The target was a bacterial phosphoglycerate mutase (2,3-diphosphoglycerate-dependent).

Target sequence: MSKLFIMRHAESEANQKNLLAGHQDFPLSAKGIADAESLAQLFLQNHAPPIAYCSPLVRALQTARPFVIPRPVPLIIDRRLIEQDIGIFAGKSYEDVEGDPLYEKDRTKRWDWLPPQGESYRMIAVRLTSFFKSLPADGPDCLVITHAVTMRVMSGLLNNTLPEYPSSIPKNGEIWEVDFHGLENIPSIKSLQFDSFAYMNSRA

Starting nanobody, the first reference, numbered sequentially along the chain: QVQLVESGGGLVQPGGRLRLSCAASGFTFNNSRMQWYRQSPGTERELVAAILLVIDDTDYGDSVKGRFTISRDNAKTTVYLEMNSLKPEDTATYYCSARVGRDRYWGRGTQVTVSS

This is the structural model for those sequences.
Amino acid sequence: MSKLFIMRHAESEANQKNLLAGHQDFPLSAKGIADAESLAQLFLQNHAPPIAYCSPLVRALQTARPFVIPRPVPLIIDRRLIEQDIGIFAGKSYEDVEGDPLYEKDRTKRWDWLPPQGESYRMIAVRLTSFFKSLPADGPDCLVITHAVTMRVMSGLLNNTLPEYPSSIPKNGEIWEVDFHGLENIPSIKSLQFDSFAYMNSRA
Amino acid sequence: QVQLVESGGGLVQPGGRLRLSCAASGFTFNNSRMQWYRQSPGTERELVAAILLVIDDTDYGDSVKGRFTISRDNAKTTVYLEMNSLKPEDTATYYCSARVGRDRYWGRGTQVTVSS
């Protein structure tokens, strides 16, 4: 068994401006940078995963920095952890997409919905299955820094509820502790709470 | 009621082949994870093959990779195990298993004996 600490990146400029980021490479906001530093200090008091995996997007890399550099530990960039490619909707506000007939607002239909020039939740599940299969069942504990939609699909995959739409969205900076035993087993998952840190609401 | 019914076991010579079937009922087949496990006397059950039906992803135990193939037929709600190049060490009771939500279910098993 290994513990996976799966984290949504801290607040980005896109979150701050209420934009759909997808694969557009928005950096962390000033608050996001400060929050990542605070979360790292709190997390490292009780946890010391010897390796980290990170989405290639800059907002994830910036979030990872305070968790890995002070120790240091290896940071492995893994493209399978990237956010949903939302295609033509990247960079648009949620207000802009609300009236667009190509944007799927019905969450129950998201499994096979393919944003033009983008990817579906099904396609995300395929790449995440590949990621989890590459992790040894009795391997080291690891930190995994990724994105809201990616974690949503991870939740469904780990809990064996796909293709159902997962009921919860992780907040910016939220860390899930997962007791991972390989995909053949259903792990326990819990959200880590830190008494001295208040998560900020943001859209995903 | 969830039911898993295995068939296709038997006696076969080394190098031979068999096809096992697991007919499933009582749950939404396409949302499940289906597996084949095997157990020899005096050992624990070991995973042989698995399929995650929602994305059609397959996985195999190291000792059977390249020789065994798991597949499915949605219309018959059936999972298969094609076993080729059988060896005496493949002799075991083979069990079909399903994960439906958080629960695991087992079939009764079918015997495969590989002997000259």
């Amino acid at each position: 068994m290994s513990k996976l600490f799966i984290m949504r990146h801290a607040e980005s400029e896109a979150n701050q401006k209420n934009l759909l980021a997808g694969h557009q490479d928005f950096p962390l906001s000033a608050k996001g940078i400060a929050d990542a530093e605070s979360l790292a200090q709190l997390f490292l008091q009780n946890h010391a995963p010897p390796i980290a995996y990170c989405s290639p997007l800059v907002r994830a890399l910036q979030t990872a920095r305070p968790f890995v550099i002070p120790r240091p530990v290896p940071l492995i960039i893994d493209r399978r952890l990237i956010e949903q490619d939302i295609g033509i909707f990247a960079g648009k506000s949620y207000e802009d997409v609300e009236g667009d007939p190509l944007y799927e607002k019905d969450r129950t239909k998201r499994w096979d919905w393919l944003p033009p020039q983008g990817e579906s939740y099904r396609m995300i599940a395929v790449r995440l299955t590949s990621f989890f299969k590459s992790l040894p069942a009795d391997g080291p504990d690891c930190l995994v820094i990724t994105h809201a939609v990616t974690m949503r699909v991870m939740s469904g995959l780990l809990n064996n509820t796909l293709p159902e739409y997962p009921s919860s969205i992780p907040k910016n900076g939220e860390i899930w502790e997962v007791d991972f035993h390989g995909l053949e087993n259903i792990p326990s998952i819990k959200s880590l709470q830190f008494d001295s840190f208040a998560y900020m609401n943001s859209r995903a | 009621q969830v039911q898993l019914v295995e068939s296709g076991g038997g006696l076969v010579q080394p190098g031979g082949r068999l096809r096992l079937s697991c007919a499933a009922s009582g749950f939404t087949f396409n949302n499940s994870r289906m597996q084949w496990y095997r157990q020899s006397p005096g050992t624990e059950r070991e995973l042989v093959a698995a399929i995650l039906l929602v994305i059609d992803d397959t996985d195999y135990g190291d000792s059977v990779k390249g020789r065994f193939t798991i597949s499915r037929d949605n219309a018959k709600t059936t999972v298969y195990l094609e076993m080729n190049s059988l060896k005496p060490e493949d002799t075991a009771t083979y069990y079909c298993s399903a994960r439906v939500g958080r629960d695991r279910y087992w079939g009764r098993g079918t015997q495969v004996t590989v002997s000259s």

All structures, and every gain, loss or lack of effect described here, were computed rather than measured.

The first design changed the nanobody's arginine 33 to leucine in CDR1 and threonine 58 to glutamate in CDR2. Arg33 had hydrogen-bonded to the target backbone at Leu157 and Leu183, and the Thr58 backbone to the target's Lys133. The pair was computed to be strongly unfavorable. No reliable binding pose emerged, perhaps partly because leucine cannot supply arginine's hydrogen bonds.

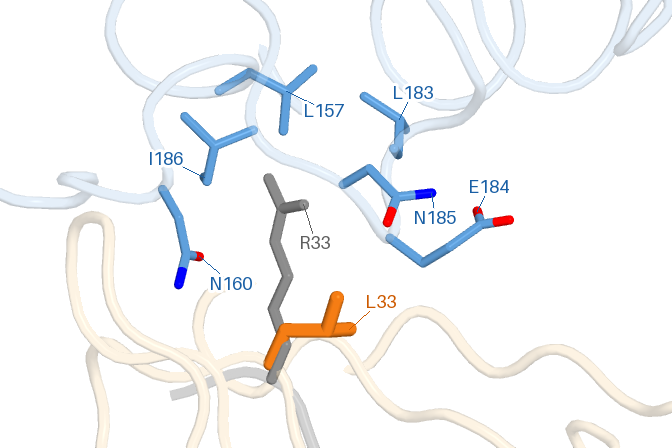
Arginine 33 to leucine near the target's Leu157, Leu183 and Glu184, with the old side chain gray, the new one orange and target residues blue. Only one of the repeated predictions is pictured each time, with dashes for its possible hydrogen bonds; a bond that most other predictions lack is treated as absent in the text.

In CDR3, valine 100 to histidine replaced a residue that only grazed the target's Asn160. By the model, this design was less likely to bind. Histidine kept the same faint contact, so the interface offered no clear explanation.

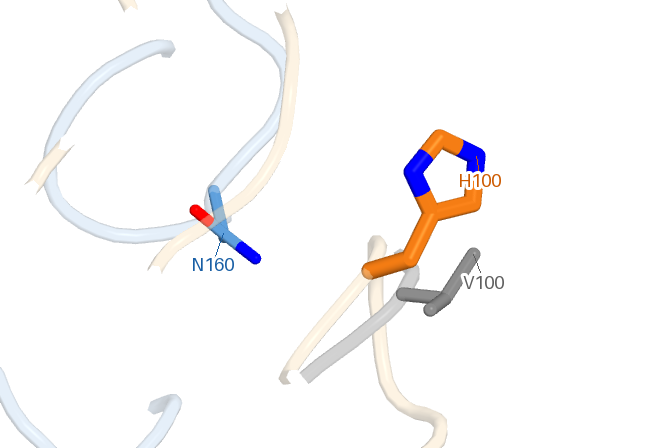
Valine 100 to histidine beside the target's Asn160.

Valine 54 to glutamate was paired with threonine 58 to leucine, both in CDR2. Val54 had packed against the target's Trp111, Leu162 and Pro163, with a backbone hydrogen bond to Arg122, while the Thr58 backbone held Lys133. Binding became far less likely in the model, which could not place the nanobody with confidence. Burying a charge against that nonpolar patch was a plausible cause, though Leu58 may have contributed.

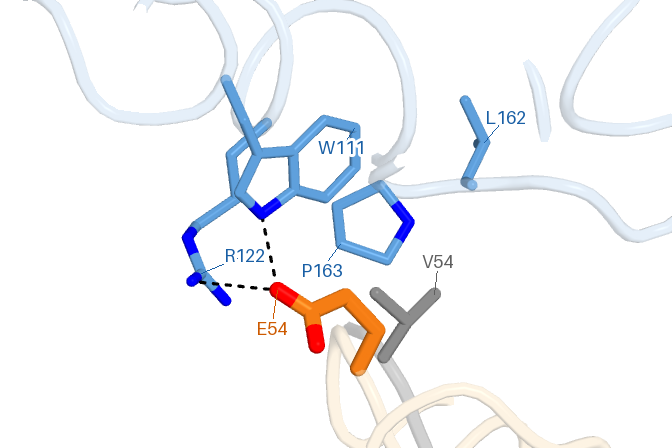
Valine 54 to glutamate among the target's Trp111, Arg122, Leu162 and Pro163.

Valine 54 to glutamate was also combined with glutamine 35 to arginine in CDR1. Val54 had rested on the Trp111 patch, and Gln35 had hydrogen-bonded to the target's Glu184. This too was computed to be highly unfavorable, with no dependable pose. Arginine could in principle pair with Glu184, but any benefit was hidden, and the shared Glu54 remained a suspect.

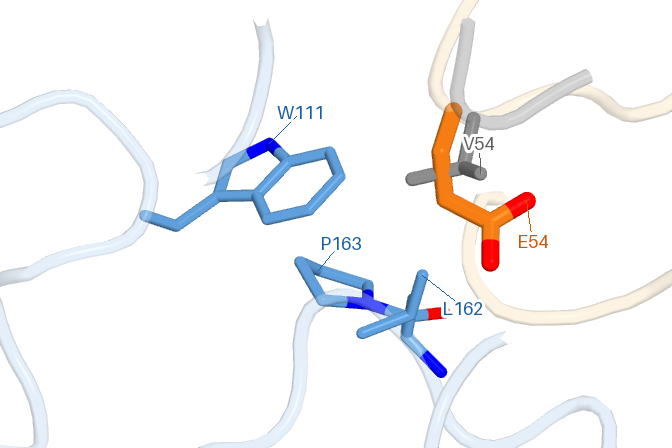
Valine 54 to glutamate facing the target's Trp111, Leu162 and Pro163.

Two CDR3 replacements came together, arginine 99 to serine and glycine 101 to arginine. Arg99 had bonded to the target's Glu184 backbone and lain against Ile186; the Gly101 backbone had bonded to Asn160. The design was more likely to bind, by the model, and became the reference. Both new residues made backbone hydrogen bonds to Asn160, and Arg101 formed a salt bridge with the target's Glu164, although Val54 lost touch with Leu162. Moving the positive charge within reach of Glu164 may have helped, but neither replacement was tested alone.

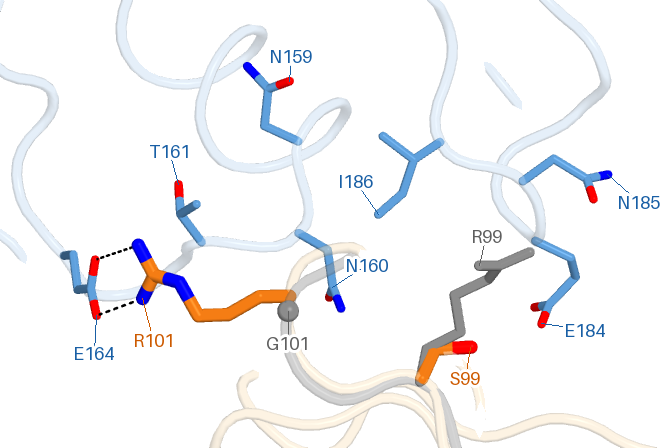
Arginine 99 to serine and glycine 101 to arginine near the target's Asn160, Glu164, Glu184 and Ile186.

Leucine 52 to threonine shortened a CDR2 residue that had brushed the target's Thr129, Leu157 and Asn160. The replacement was computed to be unfavorable. Thr52 made no lasting contact, and the nanobody's Arg33 left Leu157 and Asn160 for a salt bridge with Glu184. Leucine's bulk may have helped position its neighbors.

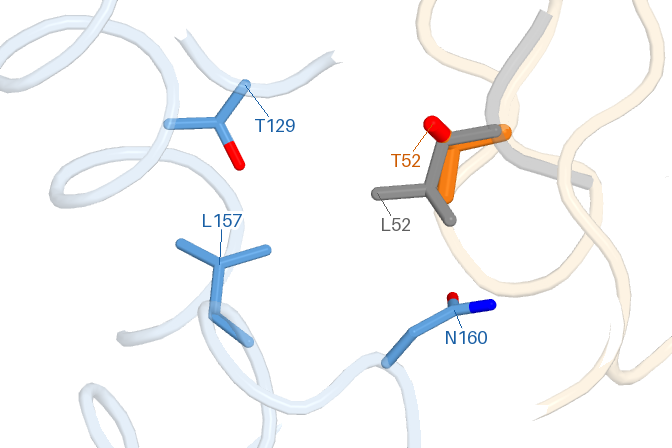
Leucine 52 to threonine near the target's Thr129, Leu157 and Asn160.

Valine 54 to isoleucine added one carbon where the nanobody met the target's Trp111 and Pro163. Predicted binding was essentially unchanged, and valine stayed. Ile54 kept that packing and the backbone bond to Arg122, while the nanobody's Arg102 lost a hydrogen bond to Asn159. The patch appeared to accept either branched aliphatic residue.

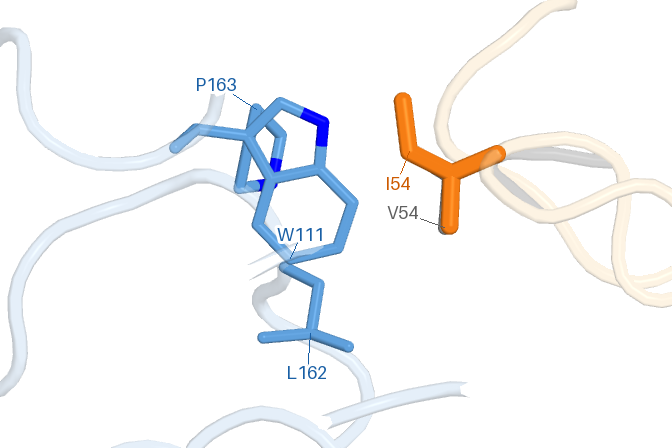
Valine 54 to isoleucine against the target's Trp111, Leu162 and Pro163.

Valine 54 to tyrosine and isoleucine 55 to tyrosine altered adjacent CDR2 residues. Both had touched the target's Trp111, with Val54 also on Pro163 and Ile55 on the helical Ala125, Val126 and Thr129. The model rated the design much less likely to bind and found no trustworthy pose. Two aromatic rings were probably too bulky for this surface.

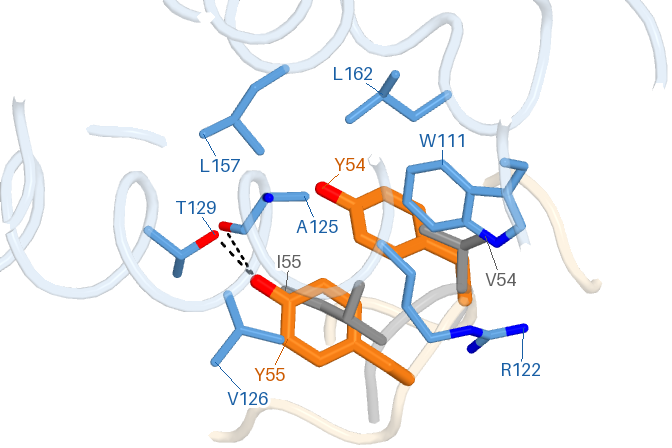
Valine 54 to tyrosine and isoleucine 55 to tyrosine around the target's Trp111, Ala125, Val126 and Thr129.

Isoleucine 55 to glutamate was made with threonine 58 to tryptophan. Ile55 had sat between the target's Trp111 and the helix carrying Val126, and the Thr58 backbone had bonded to Lys133. The computed effect was strongly unfavorable, leaving the pose uncertain. A carboxylate on a largely nonpolar surface, the bulk of tryptophan, or both could have been responsible.

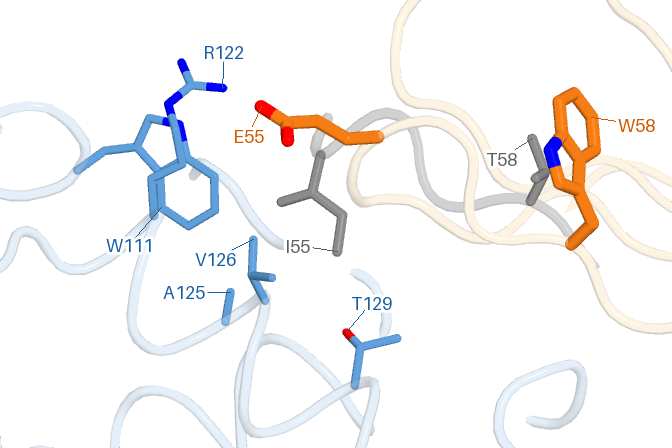
Isoleucine 55 to glutamate and threonine 58 to tryptophan, with the target's Trp111, Ala125, Val126 and Thr129.

Another design combined valine 54 to aspartate with aspartate 57 to leucine. Val54 had covered the target's Trp111 and Pro163, while Asp57 had leaned on Thr129 and formed a salt bridge with Lys133. By the model, binding was far less likely. No convincing complex formed, possibly because the pair put a charge on the nonpolar patch while removing the lysine's charged partner.

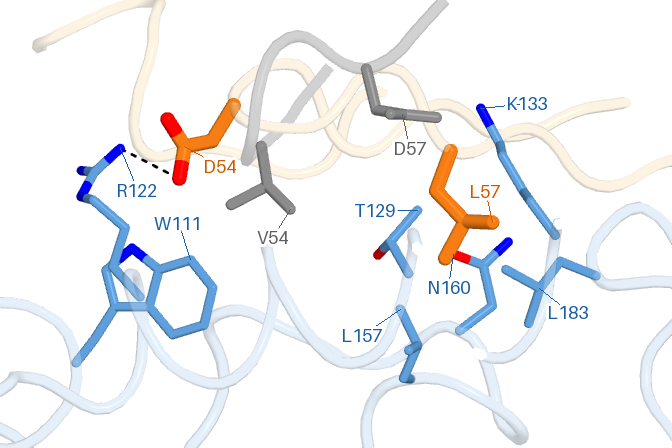
Valine 54 to aspartate and aspartate 57 to leucine, with the target's Trp111, Arg122, Thr129 and Lys133.

Aspartate 59 to threonine changed a CDR2 residue that had only marginal contact with the target's Lys133. It was computed to be favorable and was carried forward. Thr59 hydrogen-bonded to Lys133. Elsewhere, the nanobody's Arg33 gained packing on Leu183 and a salt bridge to Glu184, and Arg102 reached the Pro187 backbone. With Asp57 already pairing with the lysine, a neutral hydroxyl may have suited this spot better than a second acid.

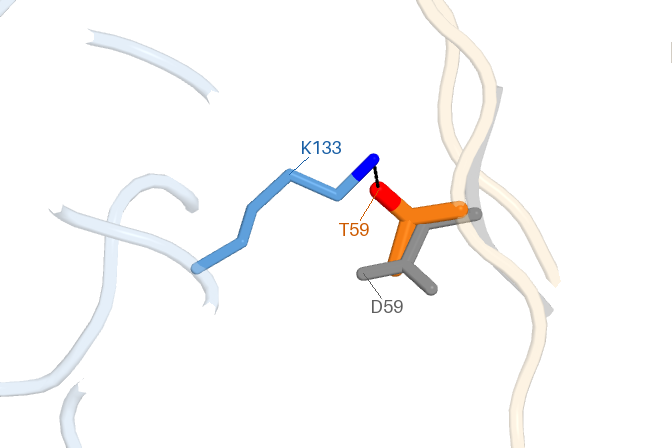
Aspartate 59 to threonine beside the target's Lys133.

Leucine 52 to valine accompanied aspartate 57 to glycine. Leu52 had lightly touched the target's Thr129 and Leu157, and Asp57 had engaged Thr129 and Lys133. The model made this design much less likely to bind. Neither new residue held a contact, and the nanobody's Arg33 and Gln35 lost their polar links to Glu184. Losing the Lys133 salt bridge along with leucine's bulk may have loosened the wider interface.

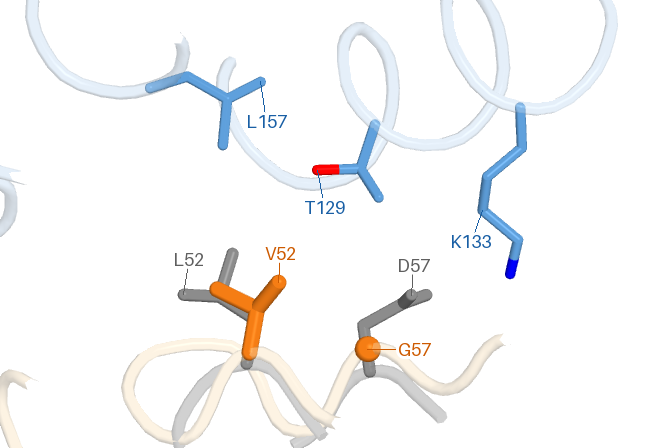
Leucine 52 to valine and aspartate 57 to glycine near the target's Thr129, Lys133 and Leu157.

Valine 100 to leucine enlarged the CDR3 residue that skimmed the target's Asn160. The computed effect was neutral, so the reference stood. Leucine made the same slight contact. Taken with the histidine result, this hinted at a preference for aliphatic residues unrelated to direct contact.

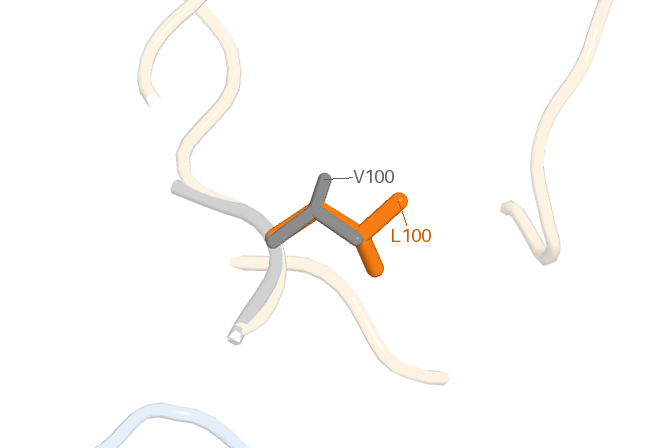
Valine 100 to leucine, with no target residue close enough to be drawn.

In CDR1, asparagine 31 to glycine was joined by serine 32 to alanine. Asn31 had packed against the target's Pro163, and Ser32 had no persistent contact. Together they were computed to be favorable, giving a new reference. Gly31 merely brushed the target's Asn160 and Leu162, and Ala32 made no stable contact. The contacts did not account for the gain, which might have reflected an easier loop conformation.

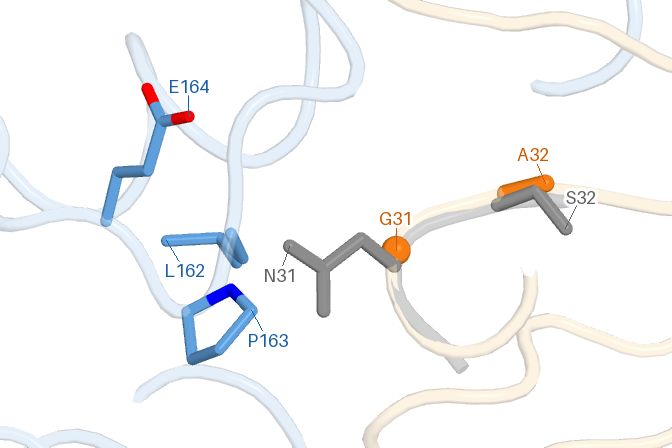
Asparagine 31 to glycine and serine 32 to alanine near the target's Leu162, Pro163 and Glu164.

Valine 54 to isoleucine was then tried with serine 99 to leucine. Val54 had packed on the target's Trp111, Leu162 and Pro163, and Ser99 had lain just within reach of Asn160, Glu184 and Ile186. The design was about as likely to bind, by the model, and was not kept. Leu99 packed on Ile186 and bonded to Asn160 through its backbone. Losses may have offset this, including Leu162 packing at position 54 and the salt bridge from Arg33 to the target's Glu184.

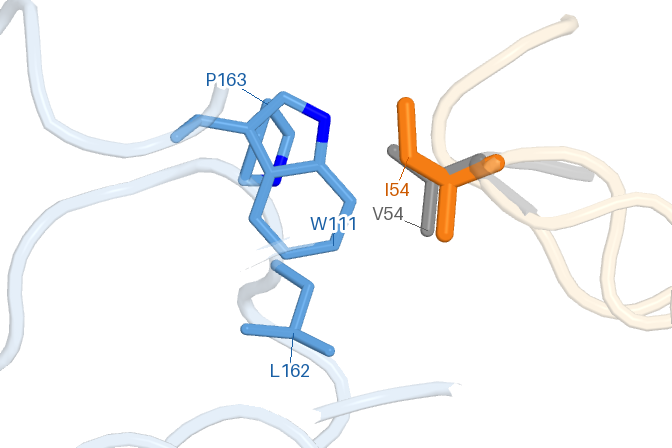
Valine 54 to isoleucine beside the target's Trp111, Leu162 and Pro163.

Alanine 50 to tryptophan in CDR2 came with arginine 104 to tyrosine in CDR3. Ala50 had touched the target's Glu184, and Arg104 had bonded to that residue's backbone. The combination was computed to be unfavorable. Trp50 packed on Leu183 and Glu184, and Tyr104 on Ile186, also bonding to its backbone. However, the nanobody's Arg33 lost its hold on Leu183 and Glu184, suggesting that the new rings displaced more useful interactions.

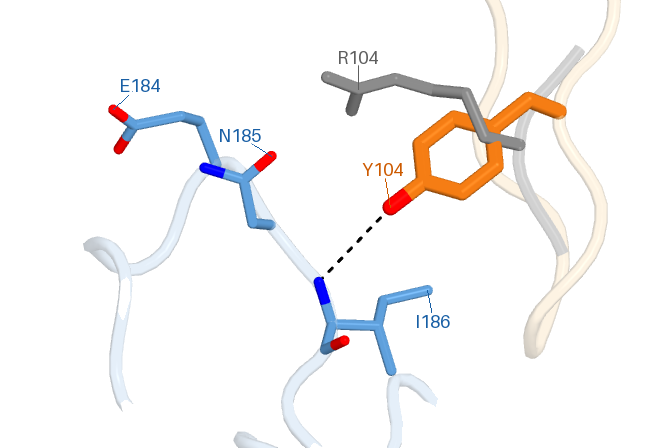
Arginine 104 to tyrosine by the target's Glu184, Asn185 and Ile186.

Arginine 33 to tyrosine was tested alone. Arg33 had hydrogen-bonded to the target's Asn160 and Leu183 backbone, packed on Leu183 and Glu184, and formed a salt bridge with Glu184. Binding was far less likely, by the model. Tyrosine preserved the packing but none of those polar bonds, and the nanobody's Gln35 and Ala50 also let go of Glu184. Arginine's charge and hydrogen bond donors therefore seemed to matter more than bulk.

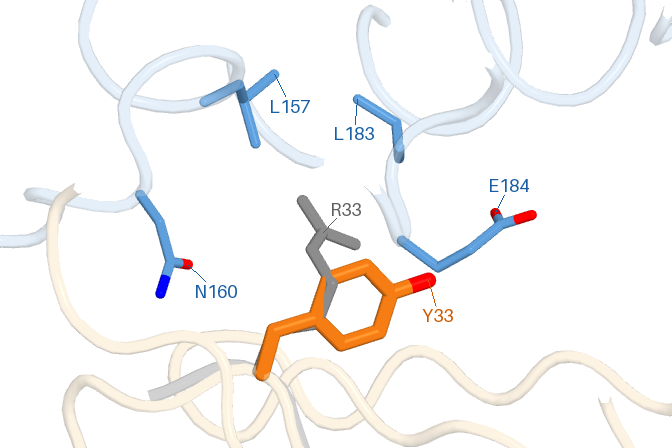
Arginine 33 to tyrosine among the target's Leu157, Asn160, Leu183 and Glu184.

Asparagine 30 to arginine in CDR1 was combined with valine 54 to isoleucine. Asn30 had no regular contact, while Val54 sat on the target's Trp111, Leu162 and Pro163. The computed outcome was little changed, and the reference was retained. Arg30 formed a salt bridge with the target's Asp112, and Ile54 kept valine's contacts except Leu162. A charge pair at the rim, probably exposed to water, may have been worth little.

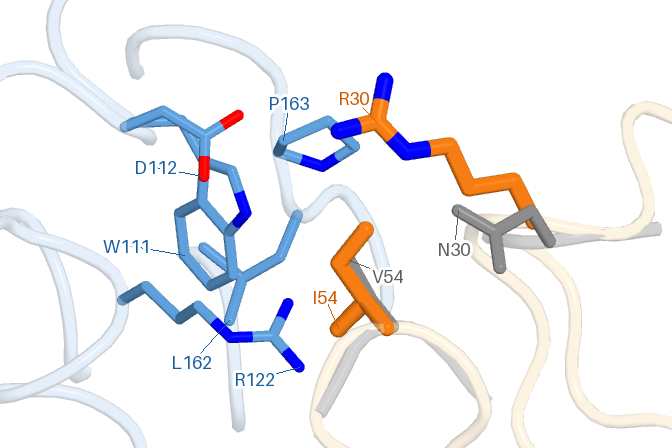
Asparagine 30 to arginine and valine 54 to isoleucine near the target's Trp111, Asp112 and Pro163.

The best design carried asparagine 31 to glycine, serine 32 to alanine, aspartate 59 to threonine, arginine 99 to serine and glycine 101 to arginine. By the model, it was far more likely to bind than the starting nanobody, and its interface was predicted with confidence.

Final sequence: QVQLVESGGGLVQPGGRLRLSCAASGFTFNGARMQWYRQSPGTERELVAAILLVIDDTTYGDSVKGRFTISRDNAKTTVYLEMNSLKPEDTATYYCSASVRRDRYWGRGTQVTVSS

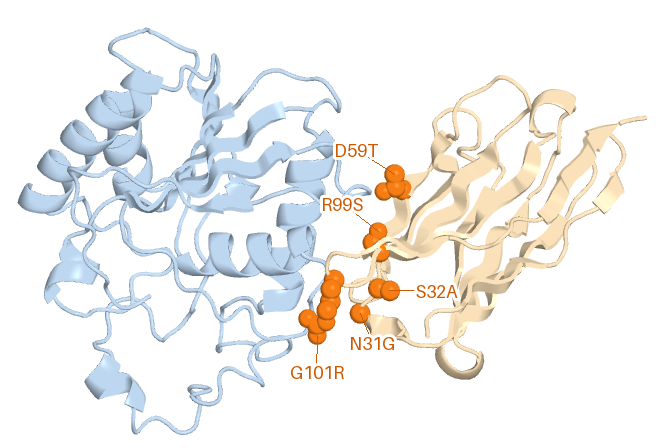
The whole final complex, with the target pale blue, the nanobody pale orange and side chains that differ from the start as orange spheres.

The predictions favored a binder with arginine at position 33, engaging the target's Asn160, Leu183 and Glu184, supported by Gln35, Leu47 and a small Ala50. They favored branched aliphatic residues on the target's Trp111 patch: valine or isoleucine at 54, and isoleucine at 55. The target's Lys133 was best served by Asp57, the Thr58 backbone and a neutral Thr59. In CDR3, the preferred design used Arg101 to reach the target's Asn160 and Glu164, Arg102 for Asn159, Ile186 and Pro187, and Arg104 for the Glu184 backbone. Small residues at 31 and 32 were favored as a pair.

The clearest things to avoid, according to the model, were tyrosine at 33, threonine at 52 and histidine at 100, each tested alone. Acids or aromatic rings at 54 and 55, loss of Asp57, replacement of Thr58, and rings at 50 and 104 were also disfavored, though only in combinations. Added contacts brought no predicted gain in designs that disturbed the network around Arg33.